The target is the D-alanyl carrier protein from Lachnospiraceae: MKEDILEILAELCEDEVVKEEEDVELFESGLLDSMAYLELLMEIETRLGITISPSEVSKDDINTPAKFVEFVMNKA

The starting binder is an antibody Fv: VH: EVQLVESGGGLVQPGGSLRLSCAASGFDINKDIIHWVRQAPGKGLEWVAYILHLPRFRDYADSVKGRFTISADTSKNTAYLQMNSLRAEDTAVYYCARLGKLLRRRRGEERYYWGQGTLVTVSS VL: DIQMTQSPSSLSASVGDRVTITCRASQDIADALAWYQQKPGKAPKLLIYSASNLASGVPSRFSGSGSGTDFTLTISSLQPEDFATYYCQQRQQLPLTFGQGTKVEIK

Backbone model:
């Protein structure tokens, strides 16, 4: 589960750093923007079956790989 | 070749309704974010709405929220903008567009595409 | 909402001039900034994405720079086909917002 979430995140960020540095800030670094983030949530649903609506998430709650993984796993 | 073609614009009275269509070819609309952007005559660009093909993946600019509804029919590869309770300030050329870098996606030419636009005039 | 403020609103220039247009975001948008060119009666055309990356088919006289809140589009030597209106656009967060535009006119 965690590895699958990180693989999807790395694909959308186009950078493997998100697997290595779990505390890197995703939005301030430019690894994600609002449109890549929307696609990320859709890929999580289509590939892992976990539904996350864009409206239910604050960027501050998922702005690192560690936080994002924890959020997705709590929704599983 | 990627193409986006808008249709459905025209003249309508205040309070009226129109439905705009955005027919896509060269890609599946269920694999990308489709936006509507409008431009009033002689004015700048204003983002209106987006849709990504799942129902909860859509949102609107505050200026149109509650009056406009974006939708898609993947079997026709077409997005729609239903515009209700139209006002004079909704008068604009309406573009559908792909407005973004999908980092894992295709070559640059397929990342940003705009249709030709369709004119909506709201006037008595 | 993130406001995008362009400067100047218009400018007059001659062929061969160096032209600089600035765009300021009301909050940090990292490099999530695009520049578009629009000619009358046409849809906008992408010039620069991610603040500094030249879009496919765009002449190298166009360049973009900046990050955070302050961004610049530069045309190193203005050509006749560059007389148009230019817009910046942020995609850091929804709603997507554009600058008000900069009209570049022939002097």
């Amino acid at each position: 589960m965690k590895e699958d979430i990180l693989e999807i995140l790395a694909e959308l960020c186009e950078d493997e750093v998100v697997k290595e540095e779990e505390d890197v800030e995703l939005f301030e670094s430019g690894l994600l923007d609002s449109m890549a983030y929307l696609e990320l949530l859709m890929e999580i649903e289509t590939r892992l079956g976990i539904t996350i609506s864009p409206s239910e998430v604050s960027k501050d709650d998922i702005n690192t790989p560690a936080k994002f993984v924890e959020f997705v796993m709590n929704k599983a | 070749e990627v193409q986006l073609v808008e249709s459905g614009g025209g003249l309508v009275q205040p309070g009226g309704s129109l439905r705009l269509s955005c027919a896509a070819s060269g890609f599946d609309i269920n694999k990308d974010i489709i936006h509507w952007v409008r431009q009033a005559p002689g004015k700048g660009l204003e983002w209106v709405a987006y849709i990504l093909h799942l129902p909860r993946f859509r949102d609107y600019a505050d200026s149109v929220k509650g009056r406009f509804t974006i939708s898609a029919d993947t079997s026709k590869n077409t997005a729609y903008l239903q515009m209700n309770s139209l006002r004079a300030e909704d008068t604009a050329v309406y573009y559908c567009a792909r407005l973004g870098k999908l980092l894992r996606r295709r070559r640059g030419e397929e990342r940003y595409y705009w249709g030709q636009g369709t004119l909506v005039t709201v006037s008595s | 909402d993130i406001q995008m403020t362009q400067s100047p609103s218009s400018l007059s220039a001659s062929v061969g001039d160096r032209v600089t247009i600035t765009c300021r975001a009301s909050q940090d948008i990292a490099d999530a900034l695009a520049w578009y060119q629009q000619k009358p009666g046409k849809a906008p055309k992408l010039l620069i994405y991610s603040a500094s990356n030249l879009a496919s088919g765009v002449p190298s006289r166009f360049s973009g720079s900046g990050s955070g809140t302050d961004f610049t589009l530069t045309i190193s030597s203005l050509q006749p086909e560059d007389f148009a209106t230019y817009y910046c656009q942020q995609r850091q967060q929804l709603p997507l917002t554009f600058g008000q535009g900069t009209k570049v006119e022939i002097k």

The site centres on a hydrophobic helical surface (M35, L38, L41, M42), bordered by the acidic E14, D33, E39 and E45. Binder residues are marked HC or LC for heavy or light chain and numbered sequentially along each; unmarked residues belong to the target. Initially, CDR-H1 and CDR-H2 cover the hydrophobic surface, CDR-H3 reaches E14, and CDR-L3 meets D33 and S34. All structures and outcomes are computed, and none has been tested experimentally.

## Candidate 1

LC D31W replaces an aspartate that grazes G30. Predicted affinity is higher, and this becomes the parent sequence. The tryptophan lies against S29 and G30, probably because a glycine leaves backbone exposed for a flat ring to cover.

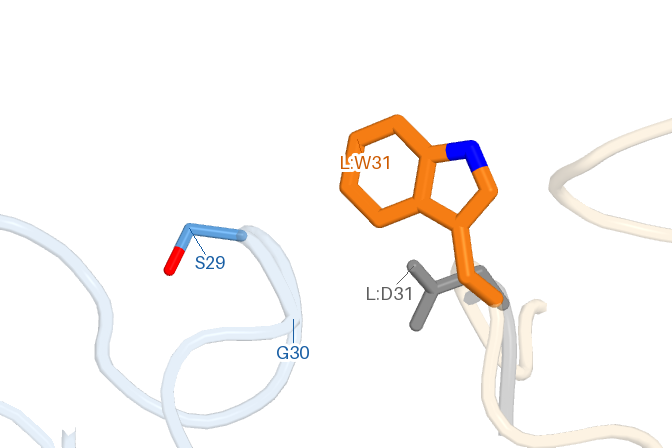
LC D31W beside S29 and G30, with the old side chain gray, the new one orange and target residues blue. In every panel, a dashed line is a polar contact in that particular model; a bond that most other predictions lack is treated as absent in the text.

## Candidate 2

HC L102R changes a leucine that brushes G30 and D33, and LC A30V an alanine that skims F27 through G30. The candidate ranks better, and both mutations are kept. The arginine forms a salt bridge with E14, while the valine rests on E28 and G30. Either complementary charge or fuller packing could be responsible.

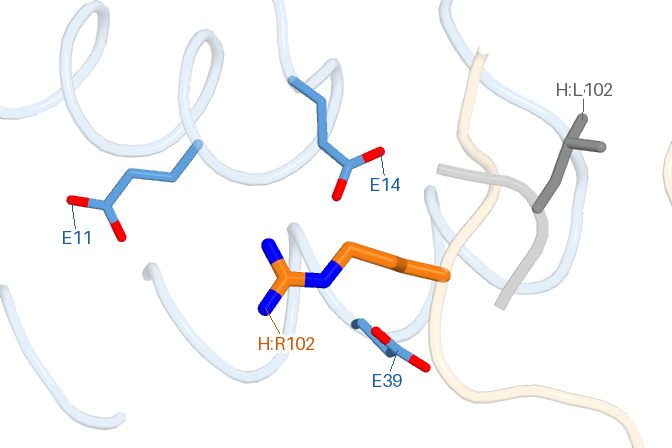
HC L102R near E11, E14 and E39, with the old binder superposed on the new pose.

## Candidate 3

HC L54H and HC F57E alter residues that together cover L41, M42, E45 and P54. LC W31A removes the ring on G30, and LC R91H the arginine paired with D33. Predicted binding is far weaker. In a shifted pose, HC H54, HC E57 and LC H91 hydrogen-bond to E45, S53 and D33 respectively, while LC A31 loses contact. These bonds apparently cannot repay the lost packing and salt bridge.

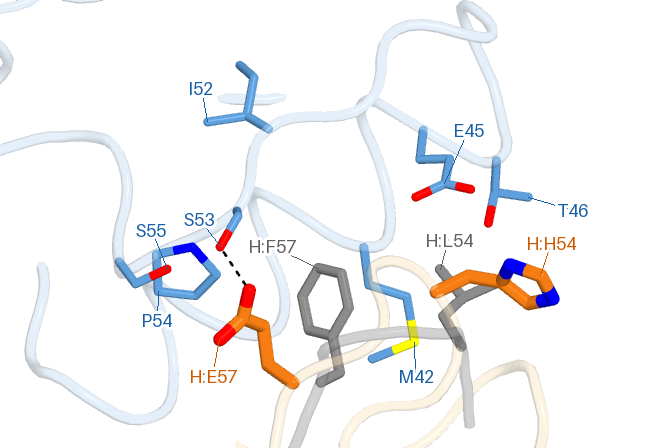
HC F57E and HC L54H among M42, E45, S53 and P54.

## Candidate 4

HC K31R exchanges a lysine with no stable target contact. The ranking is essentially unchanged, so the parent sequence stays. The arginine just reaches M42 and T46, and the HC R106 backbone gains a hydrogen bond to E14, seemingly too little to matter.

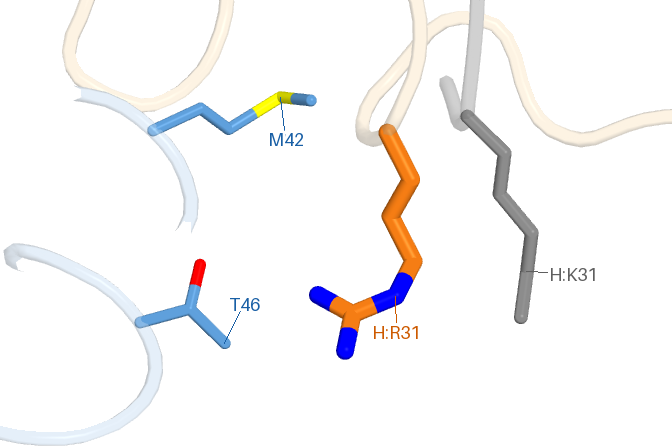
HC K31R beside M42 and T46.

## Candidate 5

HC L54K and HC L103G replace leucines lying on M42 and E45, and on D33, respectively. LC V30S alters the contact with E28 and G30, and LC R91Y that with D33, S34 and M35. This combination ranks worse. The tyrosine preserves the backbone bonds to S34 but not the salt bridge, and the other three new residues make only glancing contact. Reduced nonpolar packing is a plausible cause.

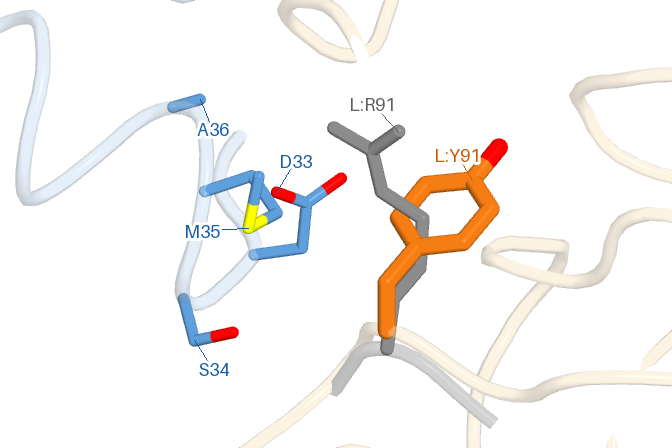
LC R91Y with D33, S34, M35 and A36.

## Candidate 6

HC H35M and LC W31Y change residues resting on M35 and G30. They come with LC Q92L, at a glutamine hydrogen-bonded to F27, S34 and K59, and LC Q93M, at one grazing S34 and K59. Predicted affinity holds level, and none is kept. The M35 and G30 contacts and S34 backbone bond survive. A tyrosine hydrogen bond to G30 and leucine packing against D33 may offset the bonds lost to F27 and K59.

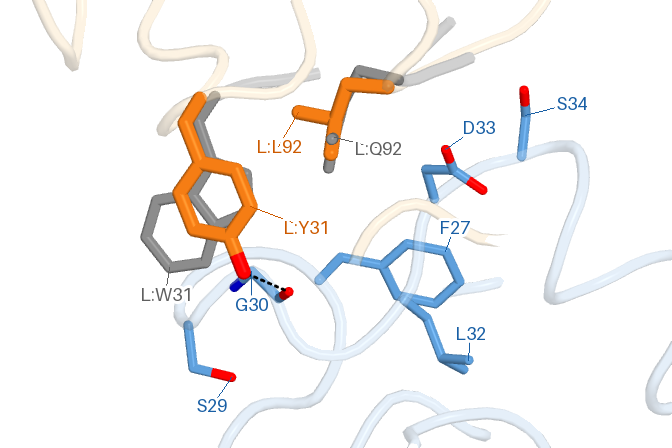
LC Q92L and LC W31Y near F27, G30, D33 and S34.

## Candidate 7

LC Q93D alone replaces the glutamine lying loosely against S34 and K59. Predicted binding is about the same, and the parent sequence stands. The aspartate forms a salt bridge with K59, whose benefit may be cancelled by the cost of shedding water.

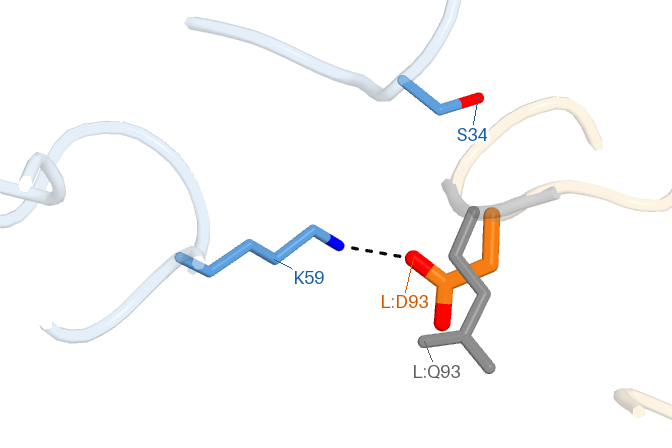
LC Q93D beside S34 and K59.

## Candidate 8

HC I33E, HC Y50V and HC L54E change residues that collectively cover M35, L38, M42 and E45, while LC R91N removes the charged partner of D33. The candidate ranks far worse. No reliable pose emerges, so its contacts are unknown. Two glutamates facing a hydrophobic patch with an acidic rim are a likely liability.

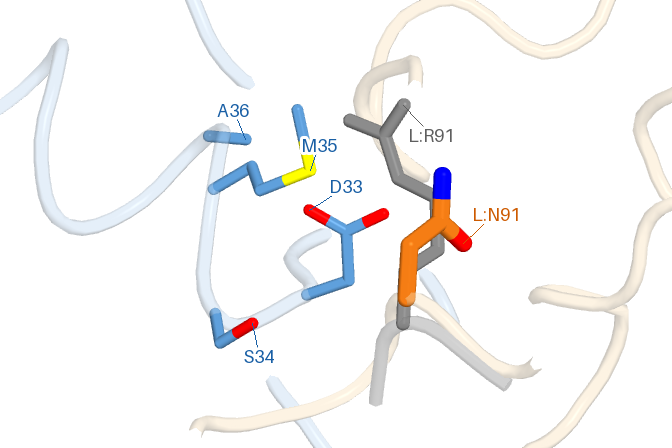
LC R91N near D33, S34 and M35, with the variant superposed on the earlier pose.

## Candidate 9

HC H35I alters a contact with M35, and HC R105L a faint one with E14. LC R91N and LC Q93D recur, at the residues facing D33 and K59. Predicted affinity is lower. The isoleucine loses M35, the leucine remains marginal, and the asparagine hydrogen-bonds to D33. The new K59 salt bridge seems insufficient to make up for this lost packing and the broken salt bridges at D33 and between HC R102 and E14.

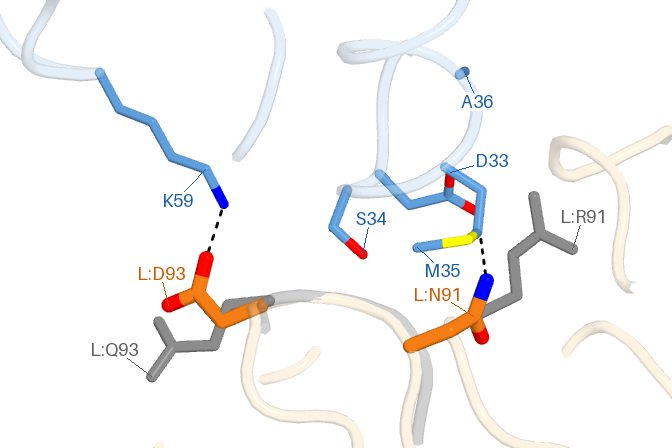
LC R91N and LC Q93D with D33, S34, M35 and K59.

## Candidate 10

HC G100E adds a side chain where glycine skims M35 and E39, and HC R104K replaces an arginine grazing E14. The pair ranks worse. Although the lysine backbone bonds to E14, the glutamate sits close to E39, and HC R102 loses its salt bridge. Repulsion between like charges probably contributes.

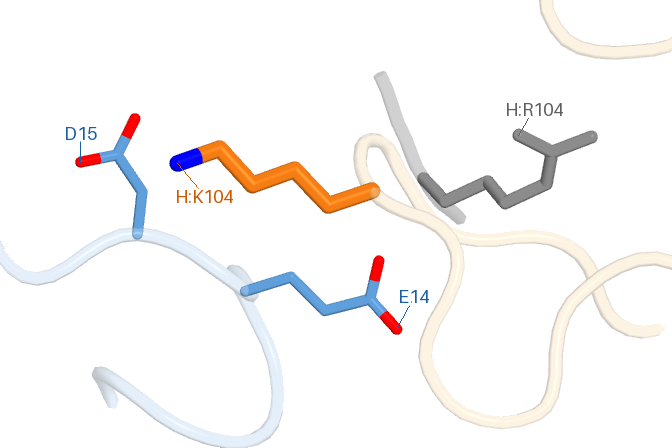
HC R104K beside E14 and D15.

## Candidate 11

HC R56K and HC R104K exchange arginines that lie on S53 and near E14. LC V30A and LC W31D revert the two residues covering G30. Predicted binding is weaker. HC K56 still meets S53 and HC K104 bonds to E14 through its backbone, but CDR-L1 largely lets go and HC R102 leaves E14. The reversions probably undo earlier gains.

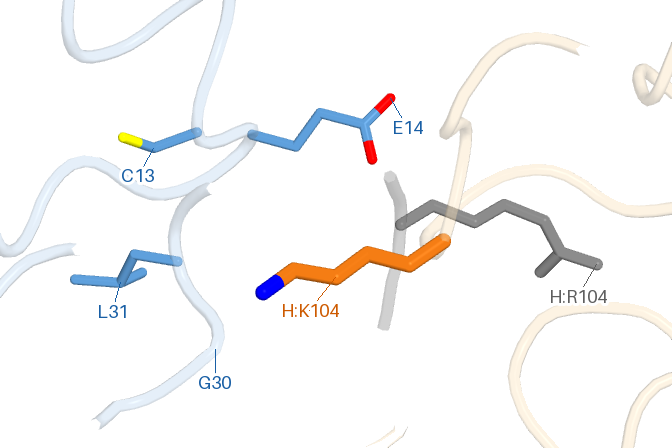
HC R104K with C13, E14, G30 and L31.

## Candidate 12

HC Y50S replaces the ring lying on L38, and HC R105K an arginine in slight contact with E14. The result is lower predicted affinity. The lysine gains hydrogen bonds to E14, but the serine makes no lasting contact and CDR-H2 packing rearranges. Covering L38 appears to be worth more than those bonds.

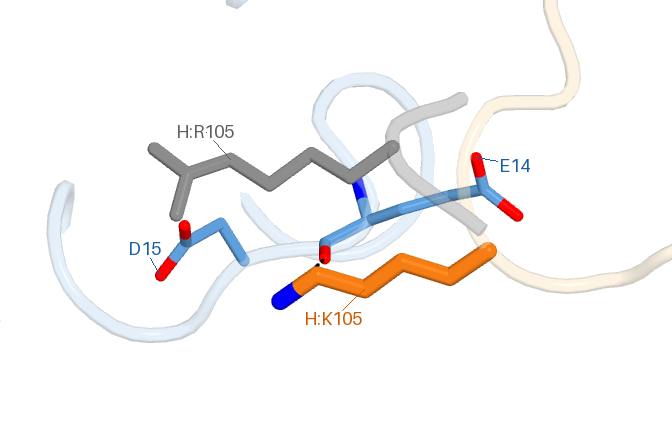
HC R105K near E14 and D15, with the old binder superposed on the new pose.

## Candidate 13

HC R102Y replaces the arginine paired with E14, and LC L94K a leucine brushing S34 and L38. This candidate ranks worse. The tyrosine lies against L12 and E14 but cannot pair charges, and the lysine only grazes S34. The missing charge may matter, although CDR-H2 contacts also change.

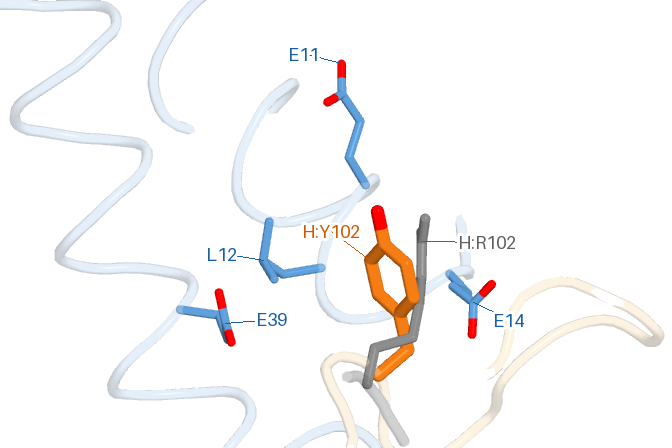
HC R102Y among E11, L12, E14 and E39.

## Candidate 14

HC L52M changes a leucine on L38 and M42, and HC F57S a phenylalanine on L41, M42 and P54. Predicted affinity scarcely moves, and neither is retained. The serine keeps only P54, but the methionine extends to P54 and HC P55 takes up L41 and I52. Neighbours thus appear able to compensate for the ring. HC R102 loses its salt bridge here without evident cost.

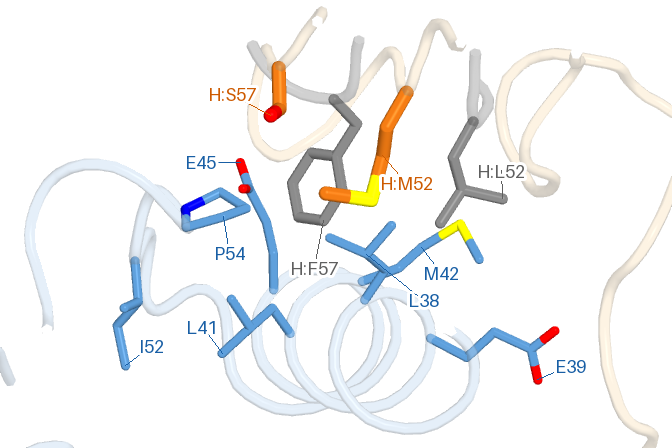
HC F57S and HC L52M over L38, L41, M42 and P54.

## Candidate 15

HC K31R and HC I34M alter residues without stable contacts. HC L54I changes the leucine on M42 and E45, and HC K101S a lysine lying against E39. Predicted binding is far stronger, and all four enter the parent sequence.

The pose shifts: the serine hydrogen-bonds to E39, the isoleucine keeps E45, and HC P55 meets L41 and I52, while HC R102 loses its salt bridge. HC M34 stays off the target, and HC R31, neutral when tried alone, remains marginal. A small residue at HC 101 may let the loops settle better, but the contacts do not clearly explain so large a gain.

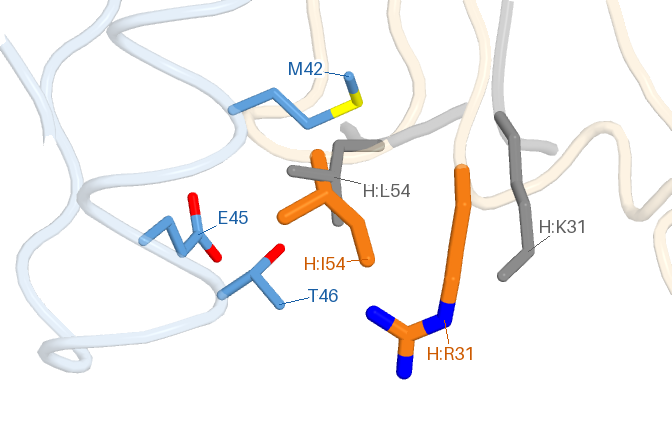
HC L54I and HC K31R near M42, E45 and T46.

## Candidate 16

HC L99W enlarges a residue with no stable contact, and HC L103V shortens one now resting on L12, E39 and E43. LC A32G trims an alanine near D33, and LC Q92I replaces the glutamine bonded to F27 and S34. Predicted affinity is far lower. The valine and glycine fall out of contact, and the tryptophan and isoleucine merely brush the target. Lost CDR-H3 packing and CDR-L3 hydrogen bonds are both plausible causes.

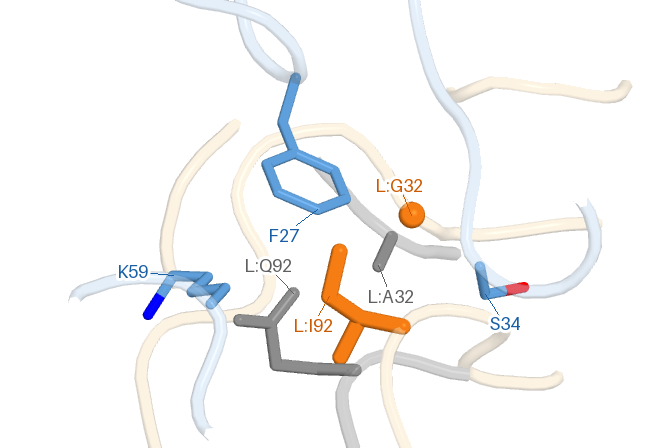
LC Q92I and LC A32G near F27, S34 and K59, with the old binder superposed on the new pose.

## Candidate 17

HC Y50R replaces the tyrosine on L38, and HC G100S a glycine near E39; HC L99D and HC R104S change residues lacking stable contacts. The set ranks far worse. The arginine still meets L38, the aspartate grazes M35 and the serines add nothing, but the pose shifts, pulling HC H35 off M35 and HC P55 off L41 and I52. Charges beside the hydrophobic patch are probably disruptive.

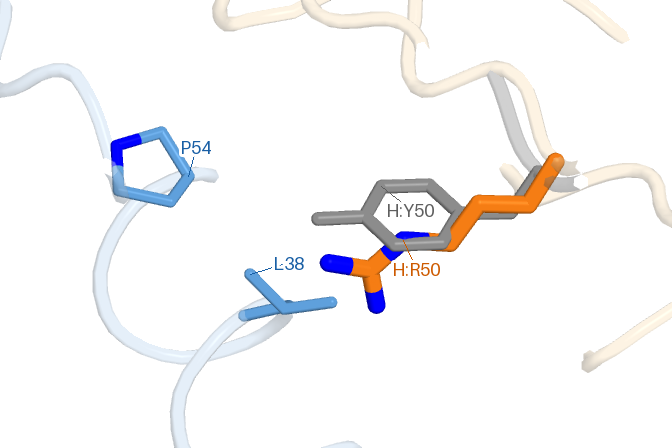
HC Y50R with L38 and P54.

## Candidate 18

HC P55A changes the proline on L41 and I52, and HC G100L the glycine near E39. LC R91Y replaces the partner of D33, and LC Q93D a glutamine grazing S34. Predicted affinity is higher, and all four are carried forward.

HC A55 and HC I54 rest on M42, HC F57 regains L41, and HC R56 pairs with E45, while HC L100 has no stable contact. LC Y91 lies on D33 and bonds to S34 through its backbone, and LC D93 pairs with K59. Since LC Q93D was neutral alone and LC R91Y appeared in a weaker candidate, the gain may come from CDR-H2 repacking or from the combination.

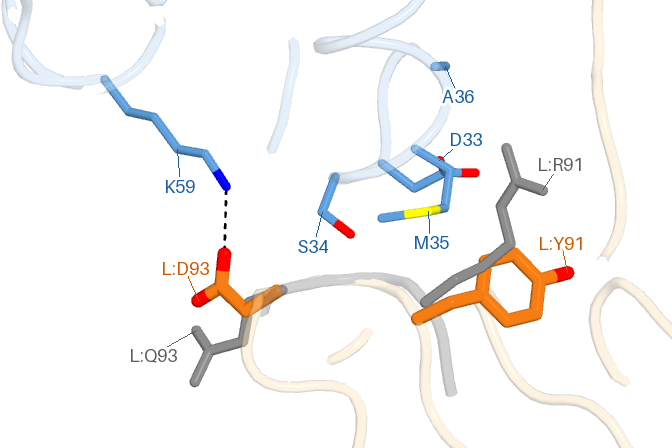
LC R91Y and LC Q93D with D33, S34, M35 and K59.

## The resulting interface

Candidate 18 is the best overall and ranks far better than the starting binder: VH: EVQLVESGGGLVQPGGSLRLSCAASGFDINRDIMHWVRQAPGKGLEWVAYILHIARFRDYADSVKGRFTISADTSKNTAYLQMNSLRAEDTAVYYCARLLSRLRRRRGEERYYWGQGTLVTVSS VL: DIQMTQSPSSLSASVGDRVTITCRASQDIVWALAWYQQKPGKAPKLLIYSASNLASGVPSRFSGSGSGTDFTLTISSLQPEDFATYYCQQYQDLPLTFGQGTKVEIK

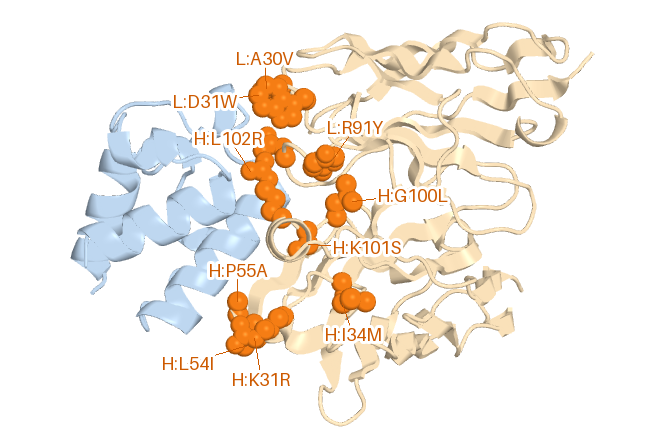
The final complex, with the target pale blue, the binder pale orange and side chains that differ from the start as orange spheres.

The predictions favor a largely nonpolar cover for M35, L38, L41 and M42, supplied by HC I33, HC H35, HC Y50, HC L52, HC I54, HC A55 and HC F57. Every candidate replacing HC Y50 ranks worse, though always with other mutations, whereas HC F57 seems dispensable when neighbours compensate.

At the acidic rim, they favor arginines: HC R102 with E14 and D33, HC R105 with E14, and HC R56 with E45. No individual salt bridge is shown to be essential. Alongside them, the small polar HC S101 bonds to E39, and HC L103 spans L12, E39 and E43. On the light chain, the preferred features are an aromatic at LC 31 over G30, the only gain traced to a single mutation, and backbone bonds from LC 91 and LC 92 to S34.

The changes to avoid, by these predictions, are new charges against the hydrophobic patch, acidic residues near E39 or E45, and smaller side chains that leave L38 or G30 uncovered.